The target was a GNAT family acetyltransferase from Erysipelotrichales.

Target sequence: MIRNADTQDASFVYACLCNLEDCTLDRKVFEAGYKQQLADTSLSMLVLEHEKQPCGYMSIRTLYHLHHCARIAVIEELYISRNARGNGWGRAMMEYAVQYAQAQGCVQLELSSSCAREGAHAFYKRVGMSCSHYKFTRNI

Starting nanobody, numbered sequentially along the chain: EVQLVESGGGQVETGGSLRLSCQASGSILSIMNMAWFRQRPGKEREFVATILADGGSTTYGSSVKGRFTISRDNAKSTVYLQMNSLKPEDTAVYYCYAIHNNRVSWGQGTQVTVSS

Folding the sequences together gives this model.
């Protein structure tokens, strides 16, 4: 029950990302960015549905990395609604991401997760991902 | 939205061959990445093969490499899966898969049954 996101999904995705970031995102800035991302040919935007109700969101970007001499896929965002968790949907979303990466000819699937999200880290390891790098950030 | 229709499934004996077809409509085949996936009884859906838009680069799942060949005919808007040296473990529903402008489309699937 994973489908392409469309313009009608903006409010649902907004709610997902507000929950993911534990903050209130600027609605007008979000909607403009959402519209721009729907047109971005390097990004796949996906909605998880259960019984015709949206309950998750994932975005996947494909990139060419010179140091791999190959394409890679990056999960930019992944959120599952709290009332839908514990039903194997996280594994289903990850399997979908692997299939997408395979069909794109990618050699690697990667993502970043906040250091504080130990439960998510355990989940990613269970679905076969390796934690091999630190992400460093600096506000500009 | 791209529509995909599979055909060519059926029953075949071990060691036999089948050619699956996937007709694409709603866009130009040459600019799509096209793939085949399969779901064996009681198993999760698994990757079979992909053919990329640029140059026609192909990759295969380890269980089918050397036996299956993916190809495309852009003039007919059709992608093929030539399946040779078929084994009972190749029994599955085979799905066509397309990526166009980063949007995914799935076919309805076609049944392949390999008897011993």
């Amino acid at each position: 029950m994973i489908r392409n996101a469309d313009t009608q999904d903006a409010s649902f995705v907004y709610a997902c990302l507000c929950n993911l970031e534990d903050c209130t995102l600027d609605r007008k800035v979000f909607e403009a960015g959402y519209k721009q991302q729907l047109a971005d040919t390097s990004l796949s935007m996906l909605v998880l549905e259960h019984e015709k109700q949206p309950c998750g969101y994932m975005s996947i970007r494909t990139l060419y990395h010179l140091h791999h001499c190959a394409r890679i896929a990056v999960i930019e965002e992944l959120y599952i609604s709290r009332n839908a968790r514990g039903n194997g949907w996280g594994r289903a979303m990850m399997e979908y991401a692997v299939q997408y990466a395979q069909a794109q000819g990618c050699v690697q699937l990667e993502l970043s997760s906040s250091c504080a999200r130990e439960g998510a880290h355990a989940f990613y390891k269970r679905v076969g991902m390796s934690c091999s790098h630190y992400k460093f950030t600096r506000n500009i | 939205e791209v529509q995909l229709v599979e055909s060519g499934g059926g029953q075949v004996e071990t060691g036999g061959s089948l050619r699956l077809s996937c007709q694409a409509s709603g866009s130009i085949l040459s600019i799509m990445n096209m793939a085949w996936f399969r779901q064996r009884p009681g198993k999760e859906r698994e990757f079979v093969a992909t053919i990329l838009a640029d140059g026609g680069s192909t990759t295969y799942g380890s269980s089918v490499k050397g036996r299956f060949t993916i190809s495309r005919d852009n003039a007919k808007s059709t992608v093929y899966l030539q399946m040779n040296s078929l084994k009972p473990e190749d029994t599955a529903v085979y799905y066509c898969y397309a990526i166009h402008n980063n949007r995914v489309s799935w076919g309805q699937g076609t049944q392949v049954t390999v008897s011993s």

All structures and outcomes described here were computed rather than measured, and real binding may differ.

## Design 1: N33Q+L52Y+I99Y+N102Q

The predicted effect of N33Q+L52Y+I99Y+N102Q on binding was strongly unfavorable relative to the starting nanobody, the first baseline. Originally, binder Asn33 hydrogen-bonded to target Gln104, binder Leu52 and Ile99 rested against that same residue, and binder Asn102 engaged the target's Thr41 to Ser44 stretch. With larger side chains in all three binding loops (CDRs), the nanobody could not be placed reliably, and no single replacement could be blamed.

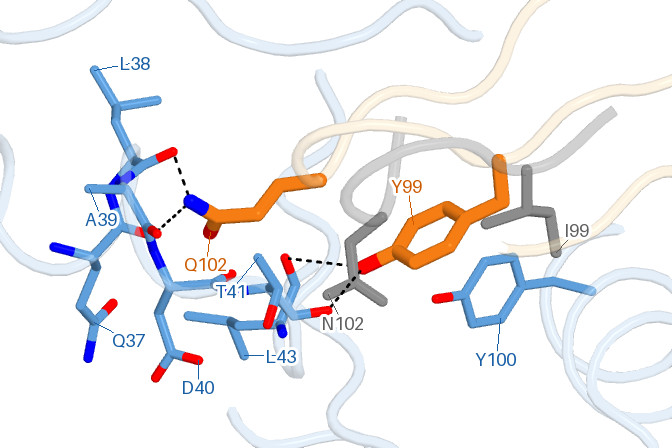
N102Q and I99Y are shown with old side chains in gray, new ones in orange, and target residues including Thr41, Leu43 and Tyr100 in blue. The close-ups each come from a single predicted structure, whose polar contacts are dashed; the text follows the consensus of the predictions, so the two can differ.

## Design 2: N33M

Our model suggested that N33M hindered recognition of the target. In CDR1, Asn33 had hydrogen-bonded to target Gln104, whereas methionine lay against target Ala103. The new nonpolar contact apparently did not repay the loss of the polar one.

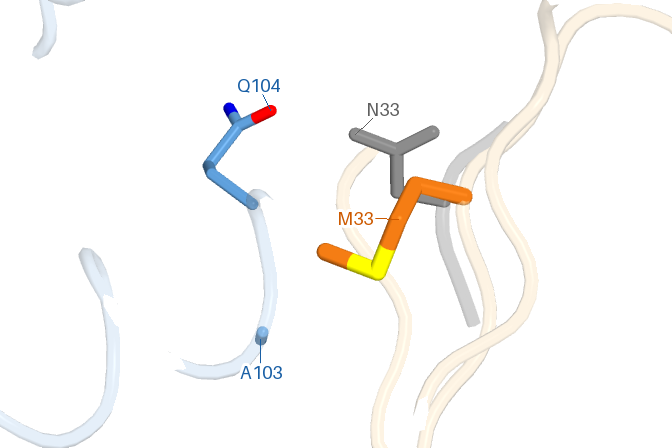
N33M is shown with target Ala103 and Gln104.

## Design 3: I28K+I31R+L52Q+R103K

In this binder, I28K+I31R+L52Q+R103K was predicted to boost binding, and all four replacements entered the baseline. In CDR2, Gln52 kept leucine's contact with target Gln104, gave up target Gly105, and added a hydrogen bond to the backbone of target Ala103. In CDR3, Lys103 still touched target Asn4 but lacked arginine's bond to the backbone of target Ala5. Binder Val104 also lost its backbone hydrogen bond to target Asn4.

CDR1 positions 28 and 31 made no lasting target contact before or after. With these mixed changes arriving together, the gain could not be assigned to any one replacement.

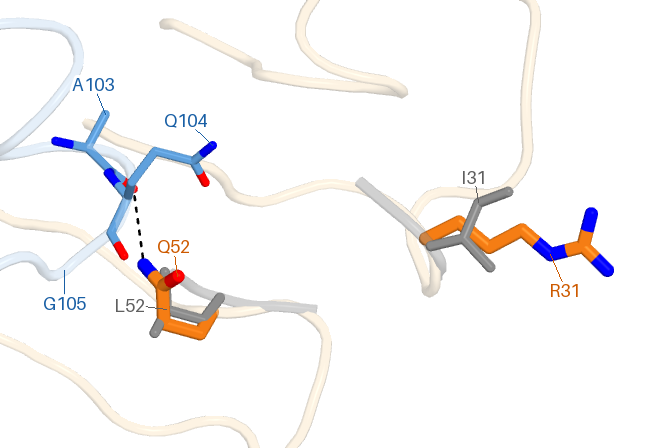
L52Q and I31R are shown with target Ala103, Gln104 and Gly105.

## Design 4: Q52K

The call for Q52K was that predicted binding went down. Binder position 52 lost its hydrogen bond to the backbone of target Ala103 and its contact with target Gln104. The lysine also sat near target Arg71, so repulsion between positive charges probably added to the cost.

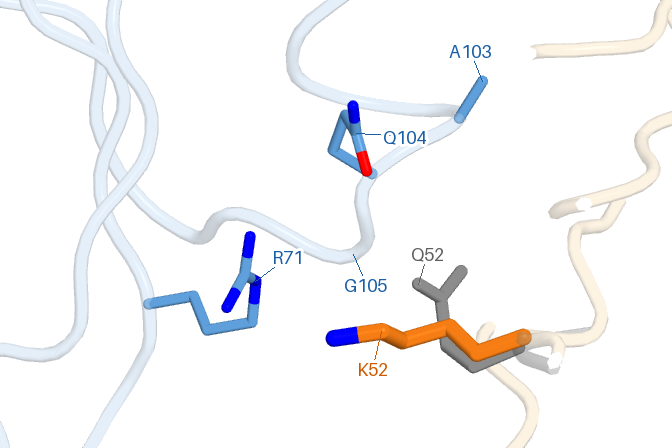
Q52K is shown with target Arg71, Ala103, Gln104 and Gly105.

## Design 5: N102H

The computed effect of N102H on binding was essentially null, and the baseline kept asparagine. This CDR3 residue had hydrogen-bonded to the target backbone at Asp40, Thr41 and Leu43, to target Tyr100 and, through its own backbone, to target Ser44. Histidine retained only the Thr41 and Tyr100 bonds but nestled along target residues 41 to 44. Its polar ring may have preserved enough bonding for the broader packing to make up the difference.

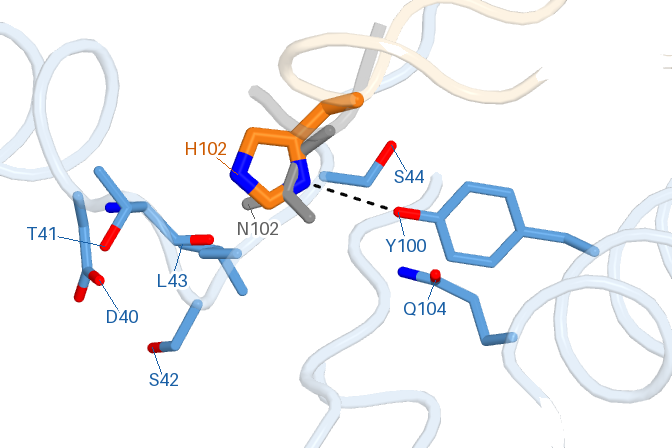
N102H is shown with target Asp40 through Ser44, Tyr100 and Gln104.

## Design 6: I99N

Our model suggested that I99N weakened recognition. Ile99 in CDR3 had lain across Tyr100, Ala103 and Gln104 of a target helix, while asparagine reached only Gln104. Binder Trp106 also lost contact with target Gln99. Gains elsewhere, including a salt bridge from binder Asp54 to target Arg71, seemingly could not offset the reduced nonpolar packing.

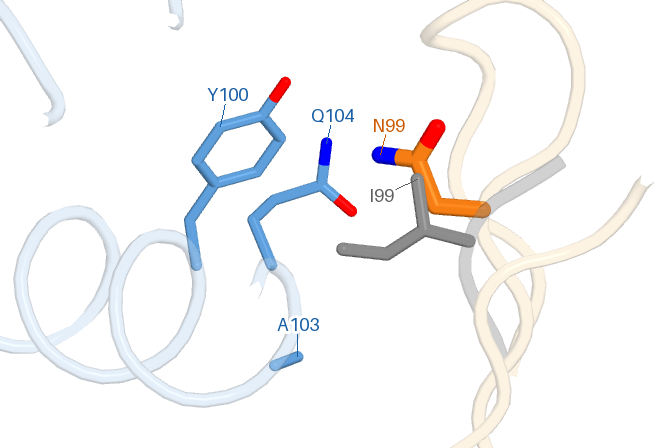
I99N is shown with target Tyr100, Ala103 and Gln104.

## Design 7: I99Q

In this binder, I99Q was expected to reduce binding. Glutamine hydrogen-bonded to target Tyr100 and Gln104 but lacked isoleucine's contact with target Ala103. Nearby, binder Asn102 lost its bonds to target Thr41 and Tyr100. Both amides at binder position 99 thus fared worse despite new polar contacts, suggesting that this site preferred a hydrophobic side chain. Polar groups must shed water to pair up, so an added hydrogen bond is not automatically a gain.

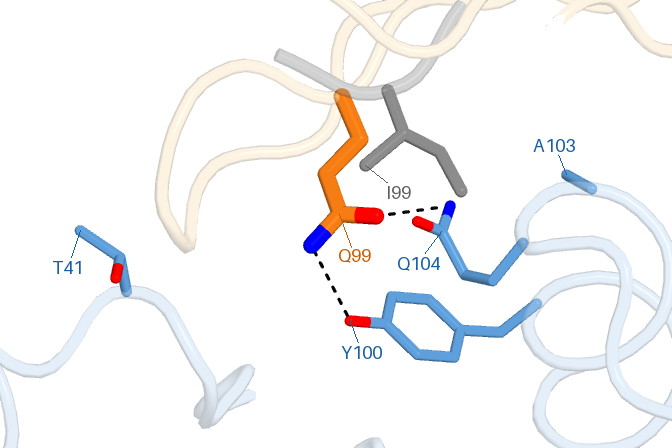
I99Q is shown with target Thr41, Tyr100, Ala103 and Gln104.

## Design 8: N102Y

For N102Y, the call was a fall in modelled binding. Tyrosine touched target Ser42 and kept the main-chain bond to target Ser44, but asparagine's bonds to target Asp40, Thr41, Leu43 and Tyr100 disappeared. Since histidine had been tolerated, a ring alone was unlikely to be the problem. More plausibly, tyrosine held its polar group too far out to reach those partners.

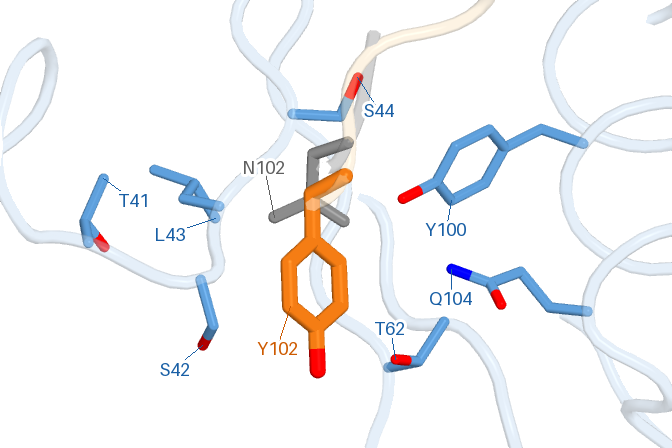
N102Y is shown with target residues including Thr41 through Ser44 and Tyr100.

## Design 9: T50I

The prediction for T50I marked its effect on binding as strongly unfavorable. Thr50 in CDR2 had both touched target Ala103 and hydrogen-bonded to its backbone. With isoleucine, no dependable arrangement of the complex emerged. Isoleucine is branched like threonine but is larger and has no hydroxyl, so lost bonding, crowding or both may have been responsible.

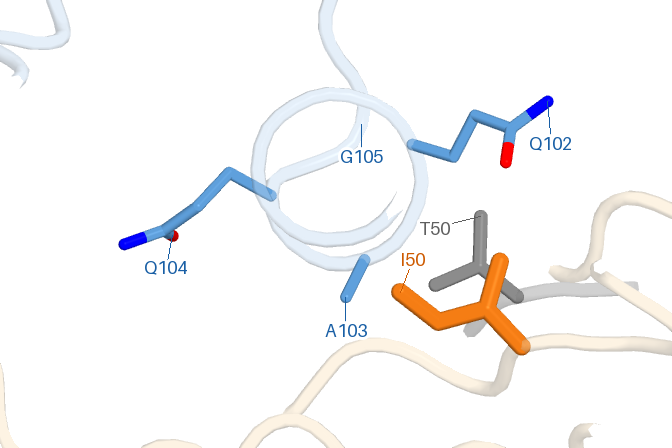
T50I is shown with target Gln102 through Gly105.

## Design 10: Q52L

Our model suggested that Q52L left recognition about the same, so Gln52 stayed. Restoring the original leucine removed the hydrogen bond to the backbone of target Ala103 while preserving contact with target Gln104. That bond therefore looked dispensable, and L52Q alone was unlikely to explain the gain in design 3.

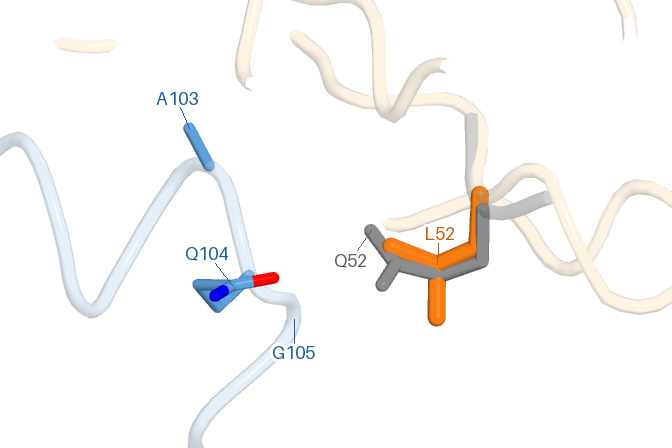
Q52L is shown with target Ala103, Gln104 and Gly105.

## Design 11: N33W+T50A+N102F+V104I

In this binder, N33W+T50A+N102F+V104I was predicted to reduce binding sharply. The first three replacements removed side chains that had hydrogen-bonded to target Gln104, Ala103 and the Thr41 region, respectively. The fourth enlarged a valine lying against target Tyr96 and Tyr100. Lost polar contacts were a plausible cause, but the complex was too uncertain to interpret residue by residue.

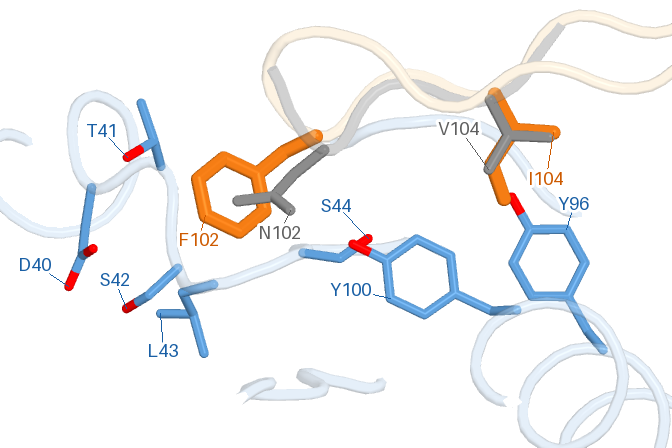
N102F and V104I are overlaid on the earlier design's pose, with target Asp40 through Ser44, Tyr96 and Tyr100.

## Design 12: N33K+A35Q+T50L+N102K

The call for N33K+A35Q+T50L+N102K was that predicted binding fell steeply. Binder Ala35 and Thr50, both against target Ala103, became bulkier, and two hydrogen-bonding asparagines became long, charged lysines. Crowding and lost bonds could each have contributed, although the model found no trustworthy placement in which to check.

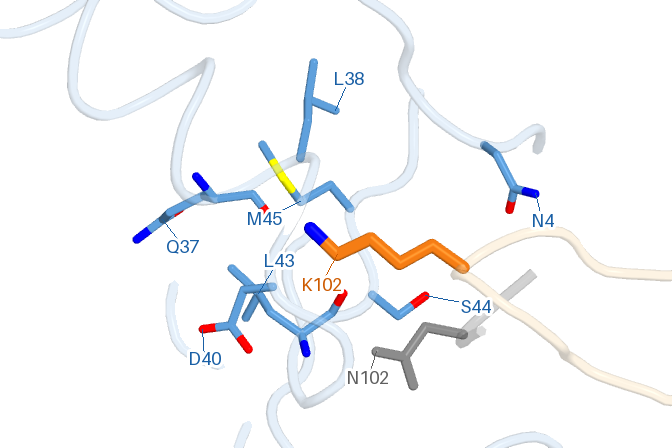
N102K is overlaid on the earlier design's pose, with target residues including Asp40, Leu43 and Ser44.

## Design 13: A35Y+Q52Y+I99M+N102S

The computed effect of A35Y+Q52Y+I99M+N102S on binding was highly unfavorable. Binder Ala35, Gln52 and Ile99 had all contacted target Ala103, where two tyrosines may have been hard to accommodate. Serine may also have been too short to reproduce the bonds of binder Asn102. Without a reliable complex, neither explanation could be confirmed.

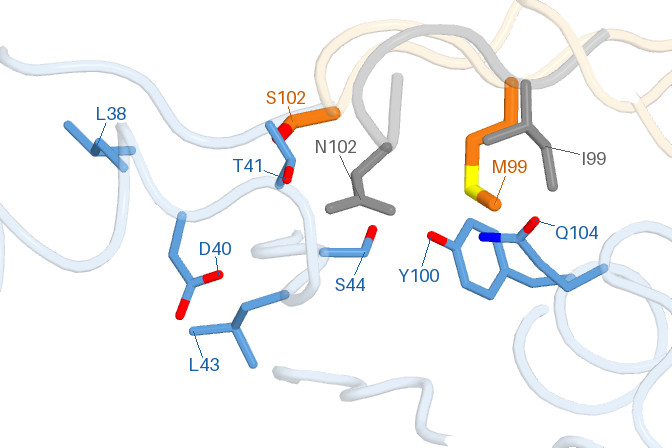
N102S and I99M are overlaid on the earlier design's pose, with target residues including Thr41, Ser44, Tyr100 and Gln104.

## Design 14: V104I

Our model suggested that V104I enhanced recognition, and it joined the baseline. In CDR3, isoleucine kept valine's contacts with target Tyr96 and Tyr100, reached target Leu46, and restored the backbone hydrogen bond to target Asn4. Its extra carbon probably filled this hydrophobic patch more completely.

Binder Asn101 gained contact with target Thr41, and binder Asn102 and Trp106 gained hydrogen bonds to target Ser44 and Tyr96, respectively. In exchange, binder Ile99 no longer touched target Ala103, and binder Asn102 lost its bond to target Leu43. V104I had also been part of design 11, a reminder that a poor combination can conceal a useful replacement.

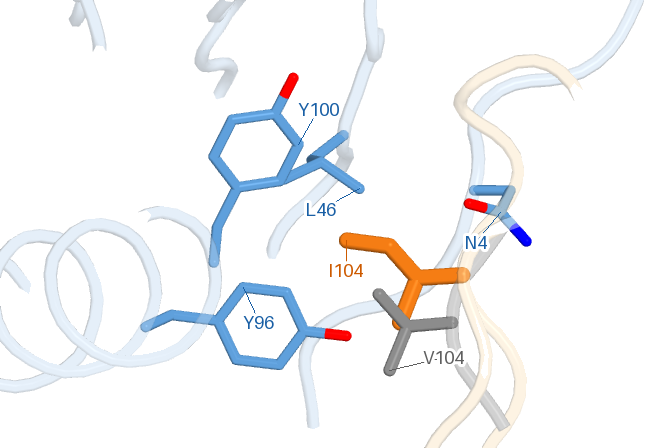
V104I is shown with target Asn4, Leu46, Tyr96 and Tyr100.

## Design 15: I104K

In this binder, I104K was expected to reduce binding greatly. Of isoleucine's target partners, lysine kept only Tyr96, losing Leu46, Tyr100 and the backbone bond to Asn4. Binder Phe37 also came away from target Ala103. A flexible chain with a charged tip was probably a poor match for a patch of leucine and aromatic rings.

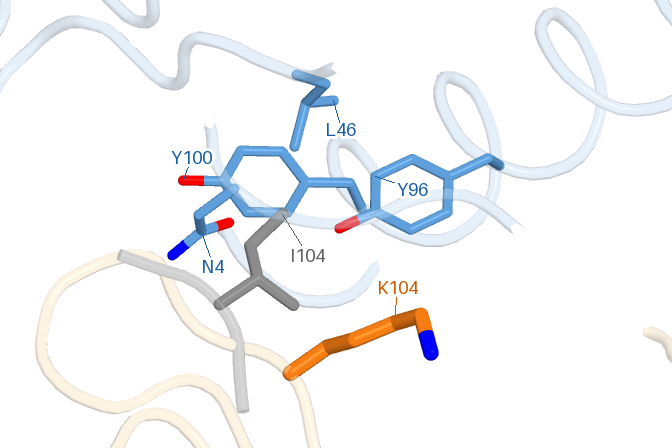
I104K is shown with target Asn4, Leu46, Tyr96 and Tyr100.

## Design 16: N101K

For N101K, the call was that modelled binding stayed roughly flat, and the baseline kept Asn101. Both side chains at this CDR3 position leaned against target Thr41. Asparagine had no hydrogen bond to the target to lose, which may explain why added length and charge were tolerated.

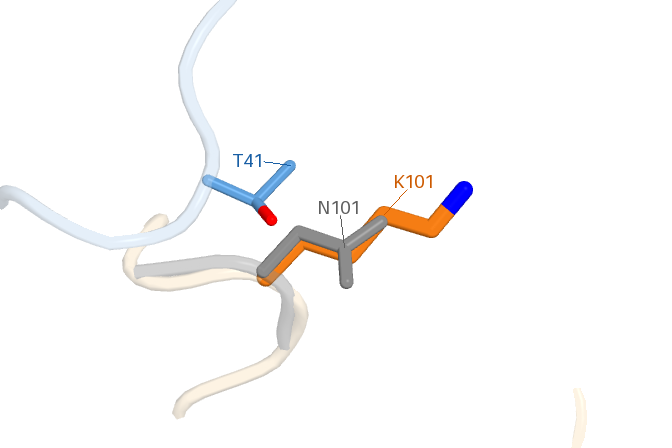
N101K is shown with target Thr41.

## Design 17: A35N

The prediction for A35N marked its effect on binding as strongly unfavorable. Asparagine kept alanine's contact with target Ala103 and even added a hydrogen bond to its backbone, but binder Thr50 stopped packing against that residue. These contacts alone did not explain so large a drop. One possibility was that a bigger, polar side chain disturbed a close fit.

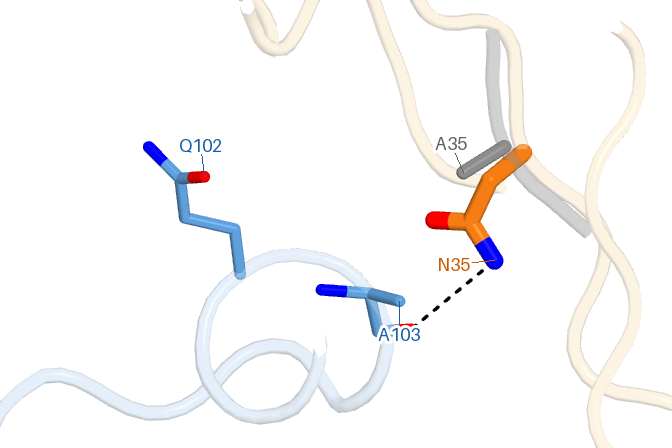
A35N is shown with target Gln102 and Ala103.

## Design 18: Y97I

Our model suggested that Y97I severely hindered recognition. Tyr97 in CDR3 had rested on target Ala103, whereas isoleucine made no persistent target contact. Binder Phe37 also lost target Ala103, and binder Ile104 lost target Leu46. Although binder Ile99 regained its contact with that alanine, the aromatic ring appeared to provide reach and support that the shorter side chain could not.

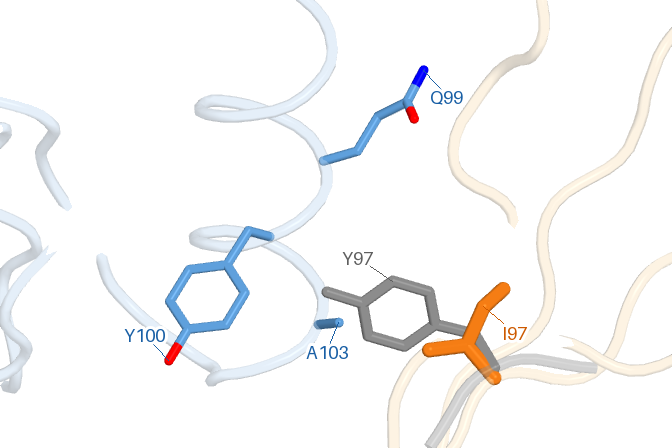
Y97I is shown with target Gln99, Tyr100 and Ala103.

## The resulting binder

The best overall was design 14, which carried I28K+I31R+L52Q+R103K+V104I and was predicted to bind far better than the starting nanobody.

Final sequence: EVQLVESGGGQVETGGSLRLSCQASGSKLSRMNMAWFRQRPGKEREFVATIQADGGSTTYGSSVKGRFTISRDNAKSTVYLQMNSLKPEDTAVYYCYAIHNNKISWGQGTQVTVSS

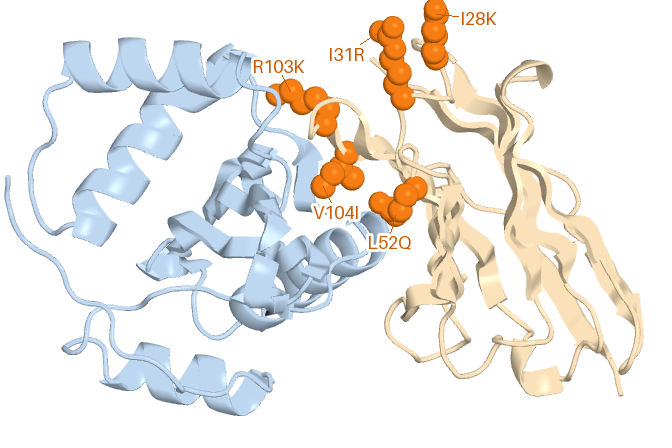
The whole final complex is shown with the target in pale blue, the binder in pale orange, and side chains that differ from the start as orange spheres.

## What the target wanted

The predictions favored a close fit around the helix bearing target Ala103 and Gln104. On the binder, that meant a small Ala35, hydrogen-bonding Asn33 and Thr50, aromatic Tyr97 and hydrophobic Ile99. Framework Phe37, Phe47 and Trp106 also contacted this helix but were never varied.

At binder position 104, facing target Leu46, Tyr96 and Tyr100, the predictions favored a branched hydrophobic side chain, with isoleucine ahead of valine. Binder position 102 did best with asparagine or histidine, both able to bond to target Thr41 and Tyr100. There was also latitude at binder position 52 (glutamine or leucine) and position 101 (asparagine or lysine). Binder Lys28, Arg31 and Lys103 arrived together, so their individual value remained unknown.

The binder changes to avoid, according to the predictions, were nonpolar replacements at 33 and 50, added bulk at 35, loss of the ring at 97, amides at 99, tyrosine at 102, and lysine either at 52, near target Arg71, or at 104, against the hydrophobic patch.